# Antibody Fv design against an FHA domain-containing protein

The target is an FHA domain-containing protein from Ectothiorhodospiraceae, possibly a single domain of it. The site is a mostly polar surface of loops and neighbouring strands, with several arginines and a few hydrophobic side chains.

Target sequence: MTASPDNPGDDHEERSPTQRISAESMRALYDLNARMVFGLHGEEHWFTAGARVFVLGRSHDCDLMVSVPVASRHHARVIYRKGKFVLIDQSTNGTYVRLQGNDEICLLNGEELPLVGEGLISLGRPVAEDDTHLVSFSVPH

Starting antibody Fv: VH: QITLKESGPTLVKPTQTLTLTCTFSGFDEAQSQKLASWIRQPPGKALEWLASINNKDVQAYNPSLKSRLTVTKDTSKNQVVLTMTNMDPVDTATYYCARTVDEDEDYWGQGTLVTVSS VL: DIQMTQSPSSLSTSVGDRVTITCRASQDYIPDLAWYQQKPGKAPKLLIYDAFNLQSGVASRFSGSGSGTDFTFTISSLQPEDVATYFCQQHLYKRFTFGQGTKLEIK

Folding the sequences together gives this model.
Amino acid sequence: MTASPDNPGDDHEERSPTQRISAESMRALYDLNARMVFGLHGEEHWFTAGARVFVLGRSHDCDLMVSVPVASRHHARVIYRKGKFVLIDQSTNGTYVRLQGNDEICLLNGEELPLVGEGLISLGRPVAEDDTHLVSFSVPH
Amino acid sequence: QITLKESGPTLVKPTQTLTLTCTFSGFDEAQSQKLASWIRQPPGKALEWLASINNKDVQAYNPSLKSRLTVTKDTSKNQVVLTMTNMDPVDTATYYCARTVDEDEDYWGQGTLVTVSS
Amino acid sequence: DIQMTQSPSSLSTSVGDRVTITCRASQDYIPDLAWYQQKPGKAPKLLIYDAFNLQSGVASRFSGSGSGTDFTFTISSLQPEDVATYFCQQHLYKRFTFGQGTKLEIK
């Protein structure tokens, strides 16, 4: 949670100092509590915007370990930026994404994609229906 | 057994195009991530990455040099080729090819000194 | 763009001494950091990948540590054959960024 600077154009009414929260401070608190979920092997993995980053890759130190040889050790990351969860490729072989209702996109060379709704992520290879290492995601709202 | 060797001209005149070839052998075909890279080093100075190409022919280029660089691959000859246009004396450097396999195996050629001079 | 800043630029010390070289990244998100050794007239040699992992065949006196933006390379007991220039290197997708190097000499 960030303690935003006081809003100089704050409300017209004086409240006790302990009860006043600026609109900017409320937005910062809301943003820190935003969350999304990833699914792999029947398990849910939550990412809350208050955490700085969520890392997907084949390394055991990732937030979501995806054990496929074509994946990079730290293949992709998700951050929360300006009200959106953003997937950022950082791999050698690309990050493949299929948003529900859309054609597949391959993110290369640090390309970014805002994550909305639901979809699938494949590390280093195209999305395939029979892939047991396919990552699902869901962004509420 | 595993070899990388750079070949091409050692002397280039200003404004000419440099073409360097990296020939490699001895790599295991079962390896899942393969990246070939070109890196240069001016005499007495730091290493500077130029370009890379992976086993799916996806390239990446140093943004400050991108307009002058092309990297291509000829899989049938086990070659990776770098082209650099509009050479200038400041481009005098040792040029290395390197290959990274599965992020933890790293192989470099011996390098070739390219001098750019009238 | 990620910039890698090494310190010190040169270092002169005695056989058996502990050597420490630091590398600072301009961004706090460096997924893979490597350390290279380069002897005069030779290509760089990978010593440490992913900040901590010793490459096969590399002596155990070499080690790496750090996270975020601050990384350290250590030689626990300097040997005569360790005279070289040392570089940190960040690898992000297919791009490489090198530190400016640290020249290590023996007094």

Nothing here rests on binding measurements; every structure and outcome is a prediction. Binder residues are labelled heavy or light and numbered sequentially along each chain, and residues without either label belong to the target. Each round changes the parent sequence, meaning the best design so far.

1. With aspartate in place of heavy Gln33, predicted affinity falls sharply. In CDR-H1, the glutamine rests against target Val70 and hydrogen-bonds to Ser72 and the Ala71 backbone, whereas the variant cannot be placed reliably. A shorter, charged side chain may fit this network poorly, particularly with acidic heavy Glu103 also lying against Ser72. The change is dropped.

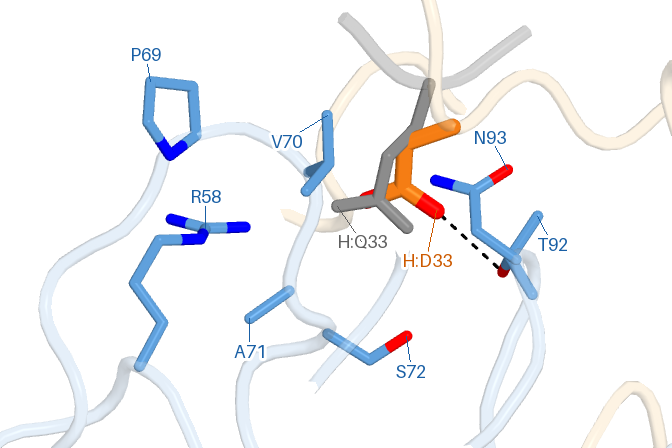
Aspartate in place of heavy Gln33 near target Val70, Ala71 and Ser72, with the old side chain gray, the new one orange and target residues blue. Dashes in these pictures mark polar contacts in a single prediction; the text goes by what most predictions agree on, which may be fewer bonds.

2. Tyrosine in place of light Ile30 makes the design much less likely to bind, by the model. This CDR-L1 isoleucine has no consistent target contact, so no lost bond explains why the variant's binding position becomes uncertain. The larger ring may disturb the loop, whose neighbouring residues do touch the target. Isoleucine stays.

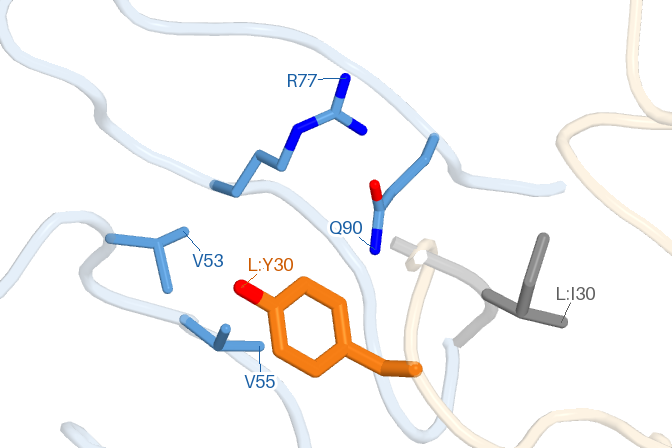
Tyrosine in place of light Ile30, with target Val53, Val55, Arg77 and Gln90.

3. This round pairs aspartate in place of heavy Gln33 with proline in place of heavy Asp106, and the result is far inferior by the score. No dependable complex emerges. Heavy Asp106, in CDR-H3, has no stable target contact, and proline there does not offset the loss of the glutamine. Neither change is kept.

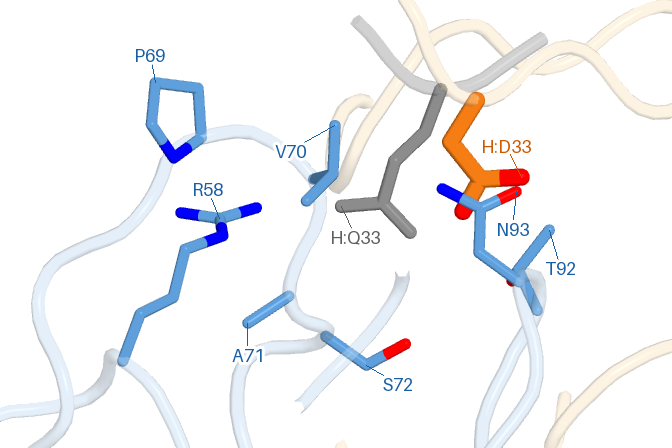
Aspartate in place of heavy Gln33, overlaid on the earlier design's pose, near target Val70, Ala71 and Ser72.

4. With glycine in place of heavy Ser32, tyrosine in place of heavy Lys56 and phenylalanine in place of light Tyr93, predicted affinity rises. The glycine only grazes target Pro69 and Val70, where serine packed. In CDR-H2, the tyrosine preserves a hydrogen bond to the Gly124 backbone and adds packing against Asn93. In CDR-L3, phenylalanine still lies against Gln90, Asn109 and Gly110 but loses the backbone hydrogen bond to Gln90. Heavy Gln33 and heavy Leu35 also gain contact with Thr92. A closer fit around Thr92 and Asn93 may explain the gain, though no single change can be credited. All three enter the parent sequence.

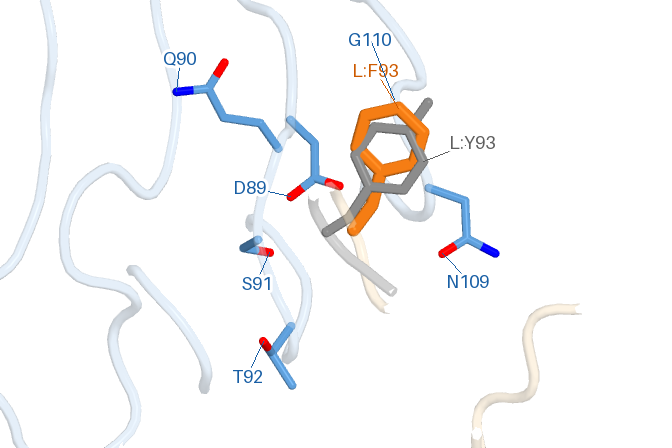
Phenylalanine in place of light Tyr93, with target Gln90, Asn109 and Gly110.

5. Asparagine in place of heavy Gln33, tryptophan in place of light Tyr49 and glutamine in place of light Phe93 together decrease predicted affinity. The asparagine hydrogen-bonds to Asn93 and the Val70 backbone instead of Thr92 and the Ala71 backbone. The framework tryptophan sits against Arg73, as tyrosine did. Light Gln93 keeps the same packing partners and adds a bond to the Asp89 backbone. New hydrogen bonds need not be a net gain, since polar groups give up water to form them. The cause is not isolated, and the set is discarded.

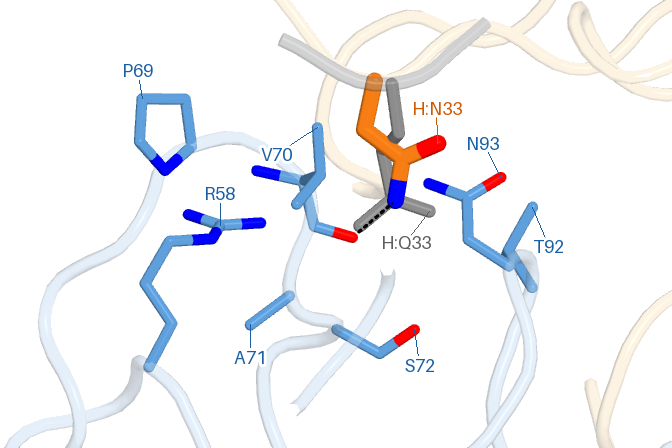
Asparagine in place of heavy Gln33, with target Val70, Ala71, Thr92 and Asn93.

6. Threonine in place of light Phe52 is superior by the score. Neither residue makes lasting target contact from this CDR-L2 position. Elsewhere, light Phe93 gains packing against Ile88 and Asp89, while light Lys94 loses its packing against Thr92. The benefit is presumably indirect, perhaps a shift in how the light chain sits. Threonine is carried forward.

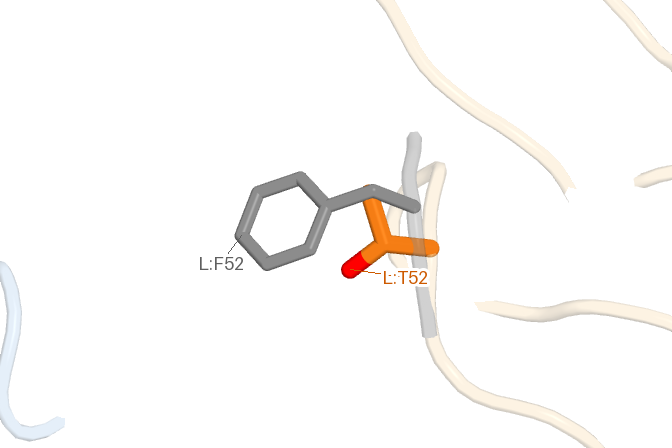
Threonine in place of light Phe52, with no target residue near enough to draw.

7. With valine in place of heavy Leu35, glycine in place of light Pro31 and arginine in place of light Asp50, predicted affinity decreases greatly. In the parent sequence, the leucine touches Thr92, the proline engages His74 by packing and a backbone hydrogen bond, and the aspartate forms a salt bridge with Arg73. The variant has no trustworthy placement. Repulsion between the new arginine and Arg73 is plausible, but a looser loop or lost packing could also contribute. None is retained.

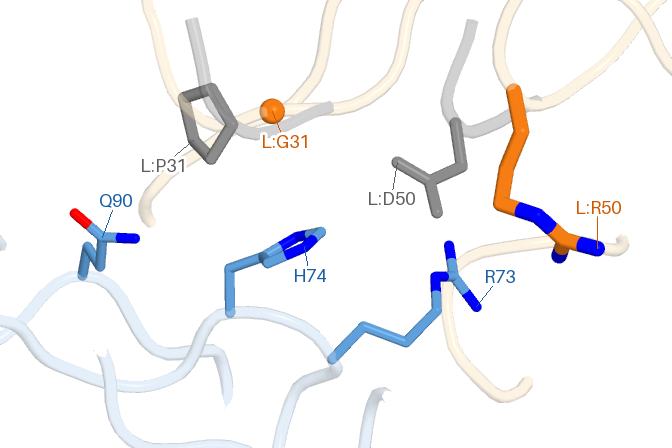
Arginine in place of light Asp50 and glycine in place of light Pro31, with target Arg73, His74 and Gln90.

8. Aspartate in place of heavy Gln33, now on the updated parent sequence, is far inferior by the score. Glutamine here hydrogen-bonds to Ser72, Thr92 and the Ala71 backbone, and with aspartate the model again finds no convincing complex. The intervening changes have not made it tolerable, so glutamine remains.

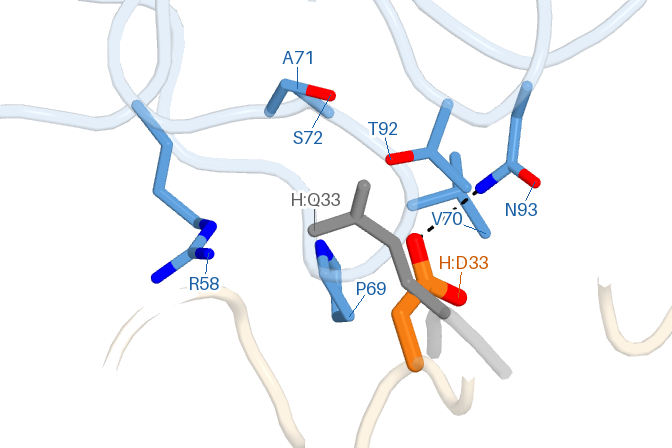
Aspartate in place of heavy Gln33, with target Ala71, Ser72 and Thr92.

9. Isoleucine in place of heavy Lys34 and asparagine in place of heavy Val58 make the design more likely to bind, by the model. Heavy position 34 still only brushes Thr92, heavy position 58 still rests against Leu108, and light Lys94 loses a hydrogen bond to the Ser91 backbone. These contacts do not explain the gain. Both changes join the parent sequence.

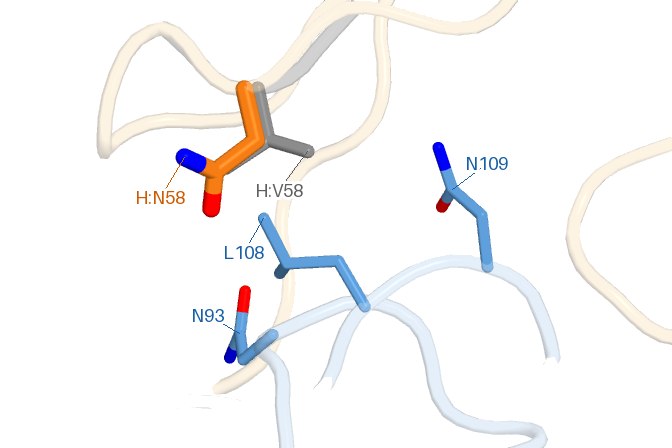
Asparagine in place of heavy Val58, with target Asn93, Leu108 and Asn109.

10. With asparagine in place of heavy Asp102, predicted affinity is essentially unchanged. Either residue makes only glancing contact from CDR-H3 with Arg58, Pro69 and Arg73, suggesting that this charge matters little despite the nearby arginines. The variant also loses contacts that light Asp28 and light Tyr29 now make with Arg52, at no evident cost. The parent sequence stands.

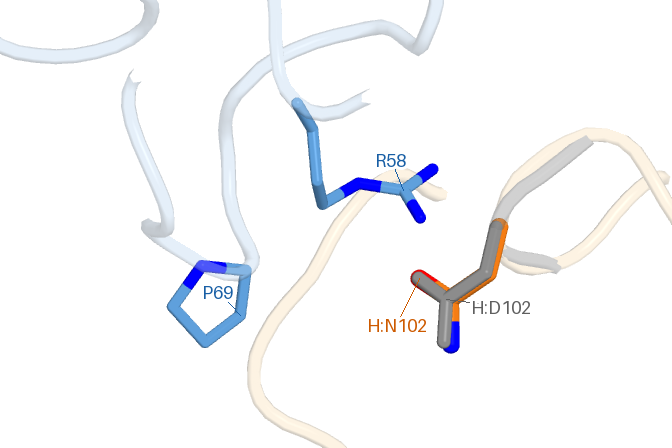
Asparagine in place of heavy Asp102, with target Arg58 and Pro69.

11. This round puts glycine in place of heavy Glu103 and tyrosine in place of light Phe93, and predicted affinity falls. The CDR-H3 glutamate forms a salt bridge with Arg58, lies against Ser72 and Arg73, and hydrogen-bonds with Arg73; glycine keeps none of this. The tyrosine retains the ring's packing and adds a hydrogen bond to Arg77, while light Tyr29 shifts from Arg52 to Gln90. Losing the glutamate is the likelier cause, though it is not tested alone. Both changes are dropped.

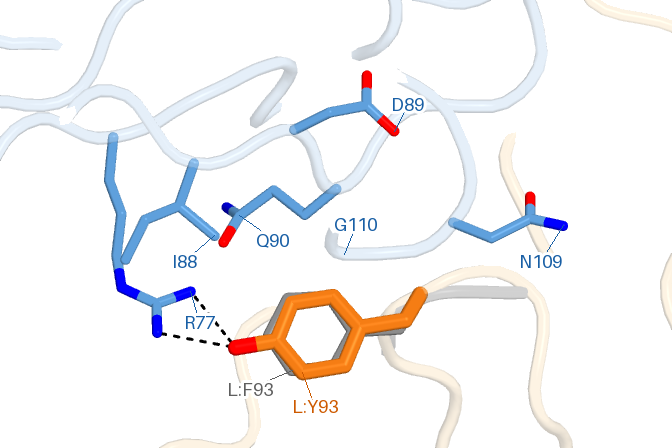
Tyrosine in place of light Phe93, with target Arg77, Ile88, Asp89 and Gln90.

12. Isoleucine in place of heavy Asn58 is inferior by the score. Both residues contact Leu108. Heavy Asn54 gains a hydrogen bond to Asn93, and light Lys94 loses packing against Asn109. Taken with round 9, this suggests that a small polar residue suits the position better than a branched hydrophobic one, even beside a leucine. Asparagine stays.

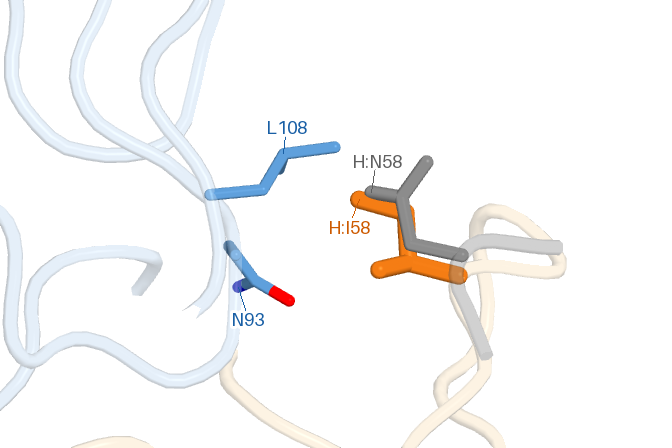
Isoleucine in place of heavy Asn58, with target Asn93 and Leu108.

13. With tyrosine in place of heavy Gln59, predicted affinity decreases. This CDR-H2 position bonds to Asn109 through its backbone, and that bond survives. Farther away, heavy Asn54 gains a bond to Asn93, but light Tyr29 leaves Arg52 and light Phe93 leaves Ile88. The ring may shift the overall fit while adding no contact itself. It is not kept.

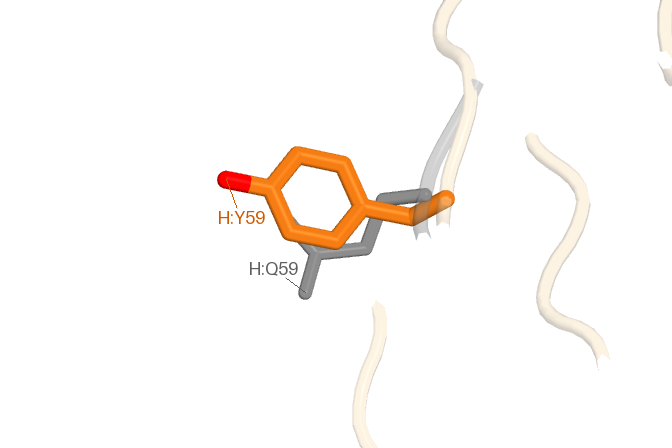
Tyrosine in place of heavy Gln59, with no target residue within drawing range.

14. Aspartate in place of heavy Gln33, glycine in place of heavy Glu103 and leucine in place of light Tyr29 leave the design less likely to bind, by the model. This time the aspartate docks, forming a salt bridge with Arg58 and hydrogen bonds to Ser72 and Thr92. It may be accommodated because the glutamate no longer competes for Arg58, which would fit the steeper falls in rounds 1, 3 and 8. However, glycine hardly reaches Arg58 or Arg73, leucine loses the tyrosine's hold on Arg52 and Val53, and light Asp32 loses its salt bridge to Arg73. The parent sequence is retained.

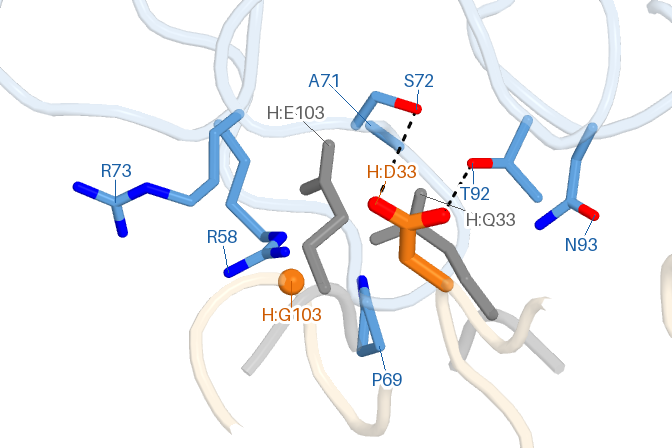
Aspartate in place of heavy Gln33 and glycine in place of heavy Glu103, with target Arg58, Ser72, Arg73 and Thr92.

15. With valine in place of heavy Gly32, glutamine in place of heavy Glu103 and tryptophan in place of light Leu92, predicted affinity falls steeply. The model cannot settle on a binding position. Glutamine lacks the charge that pairs with Arg58, valine adds bulk near Pro69 and Val70, and tryptophan may crowd Gln90, where leucine fits. Any of these could be responsible, and all are discarded.

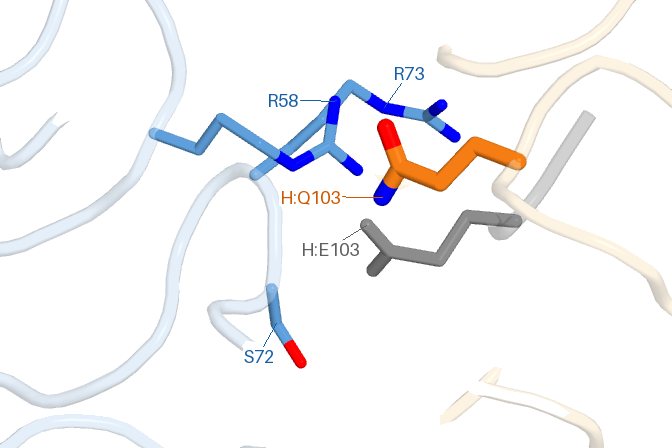
Glutamine in place of heavy Glu103, overlaid on the earlier design's pose, with target Arg58, Ser72 and Arg73.

16. Glycine in place of light Pro31 and serine in place of light Asp32 give a design that is inferior by the score. The proline's contacts with His74 and the aspartate's salt bridge to Arg73 both disappear. Heavy Asp104 picks up a salt bridge to Arg73, apparently without making up for the CDR-L1 losses. Neither change is adopted.

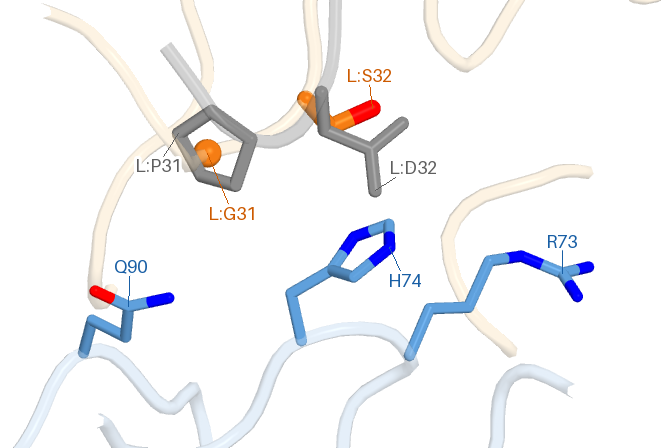
Glycine in place of light Pro31 and serine in place of light Asp32, with target Arg73, His74 and Gln90.

The best design comes from round 9. It is far superior to the start by the score, and its interface is predicted with confidence. It carries Gly32, Ile34, Tyr56 and Asn58 in the heavy chain, and Thr52 and Phe93 in the light chain.

Final sequence: VH: QITLKESGPTLVKPTQTLTLTCTFSGFDEAQGQILASWIRQPPGKALEWLASINNYDNQAYNPSLKSRLTVTKDTSKNQVVLTMTNMDPVDTATYYCARTVDEDEDYWGQGTLVTVSS VL: DIQMTQSPSSLSTSVGDRVTITCRASQDYIPDLAWYQQKPGKAPKLLIYDATNLQSGVASRFSGSGSGTDFTFTISSLQPEDVATYFCQQHLFKRFTFGQGTKLEIK

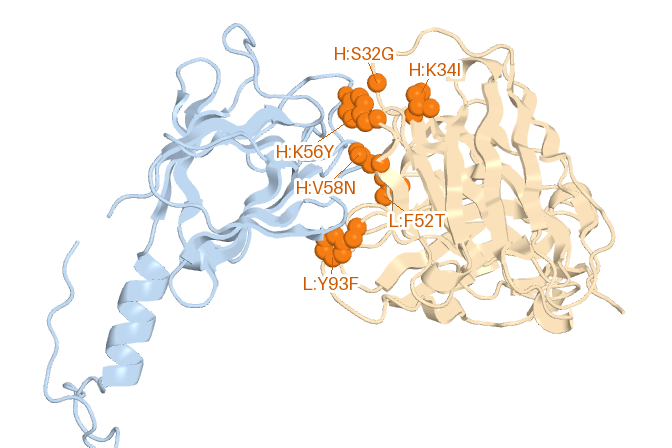
The whole final complex, with the target pale blue, the binder pale orange and side chains that differ from the start as orange spheres.

The predictions favor a binder that meets target Arg58 and Arg73 with well-placed acids: heavy Glu103 for the former, light Asp32 and light Asp50 for the latter. Beside these, they favor a long, neutral hydrogen-bonding side chain, heavy Gln33, reaching Ala71, Ser72 and Thr92. Packing comes from light Pro31 at His74, light Leu92 at Gln90, the aromatic light Phe93 from Ile88 to Gln90, and heavy Tyr56 at Asn93, although these positions are only changed in combination. Small polar residues are preferred at heavy position 58 and, away from the target, at light position 52.

The predictions argue against aspartate at heavy position 33, especially alongside heavy Glu103, and against tyrosine at light position 30 or heavy position 59. They also disfavor every tested combination that removes or reverses the charge of heavy Glu103, light Asp32 or light Asp50, even when new bonds form elsewhere.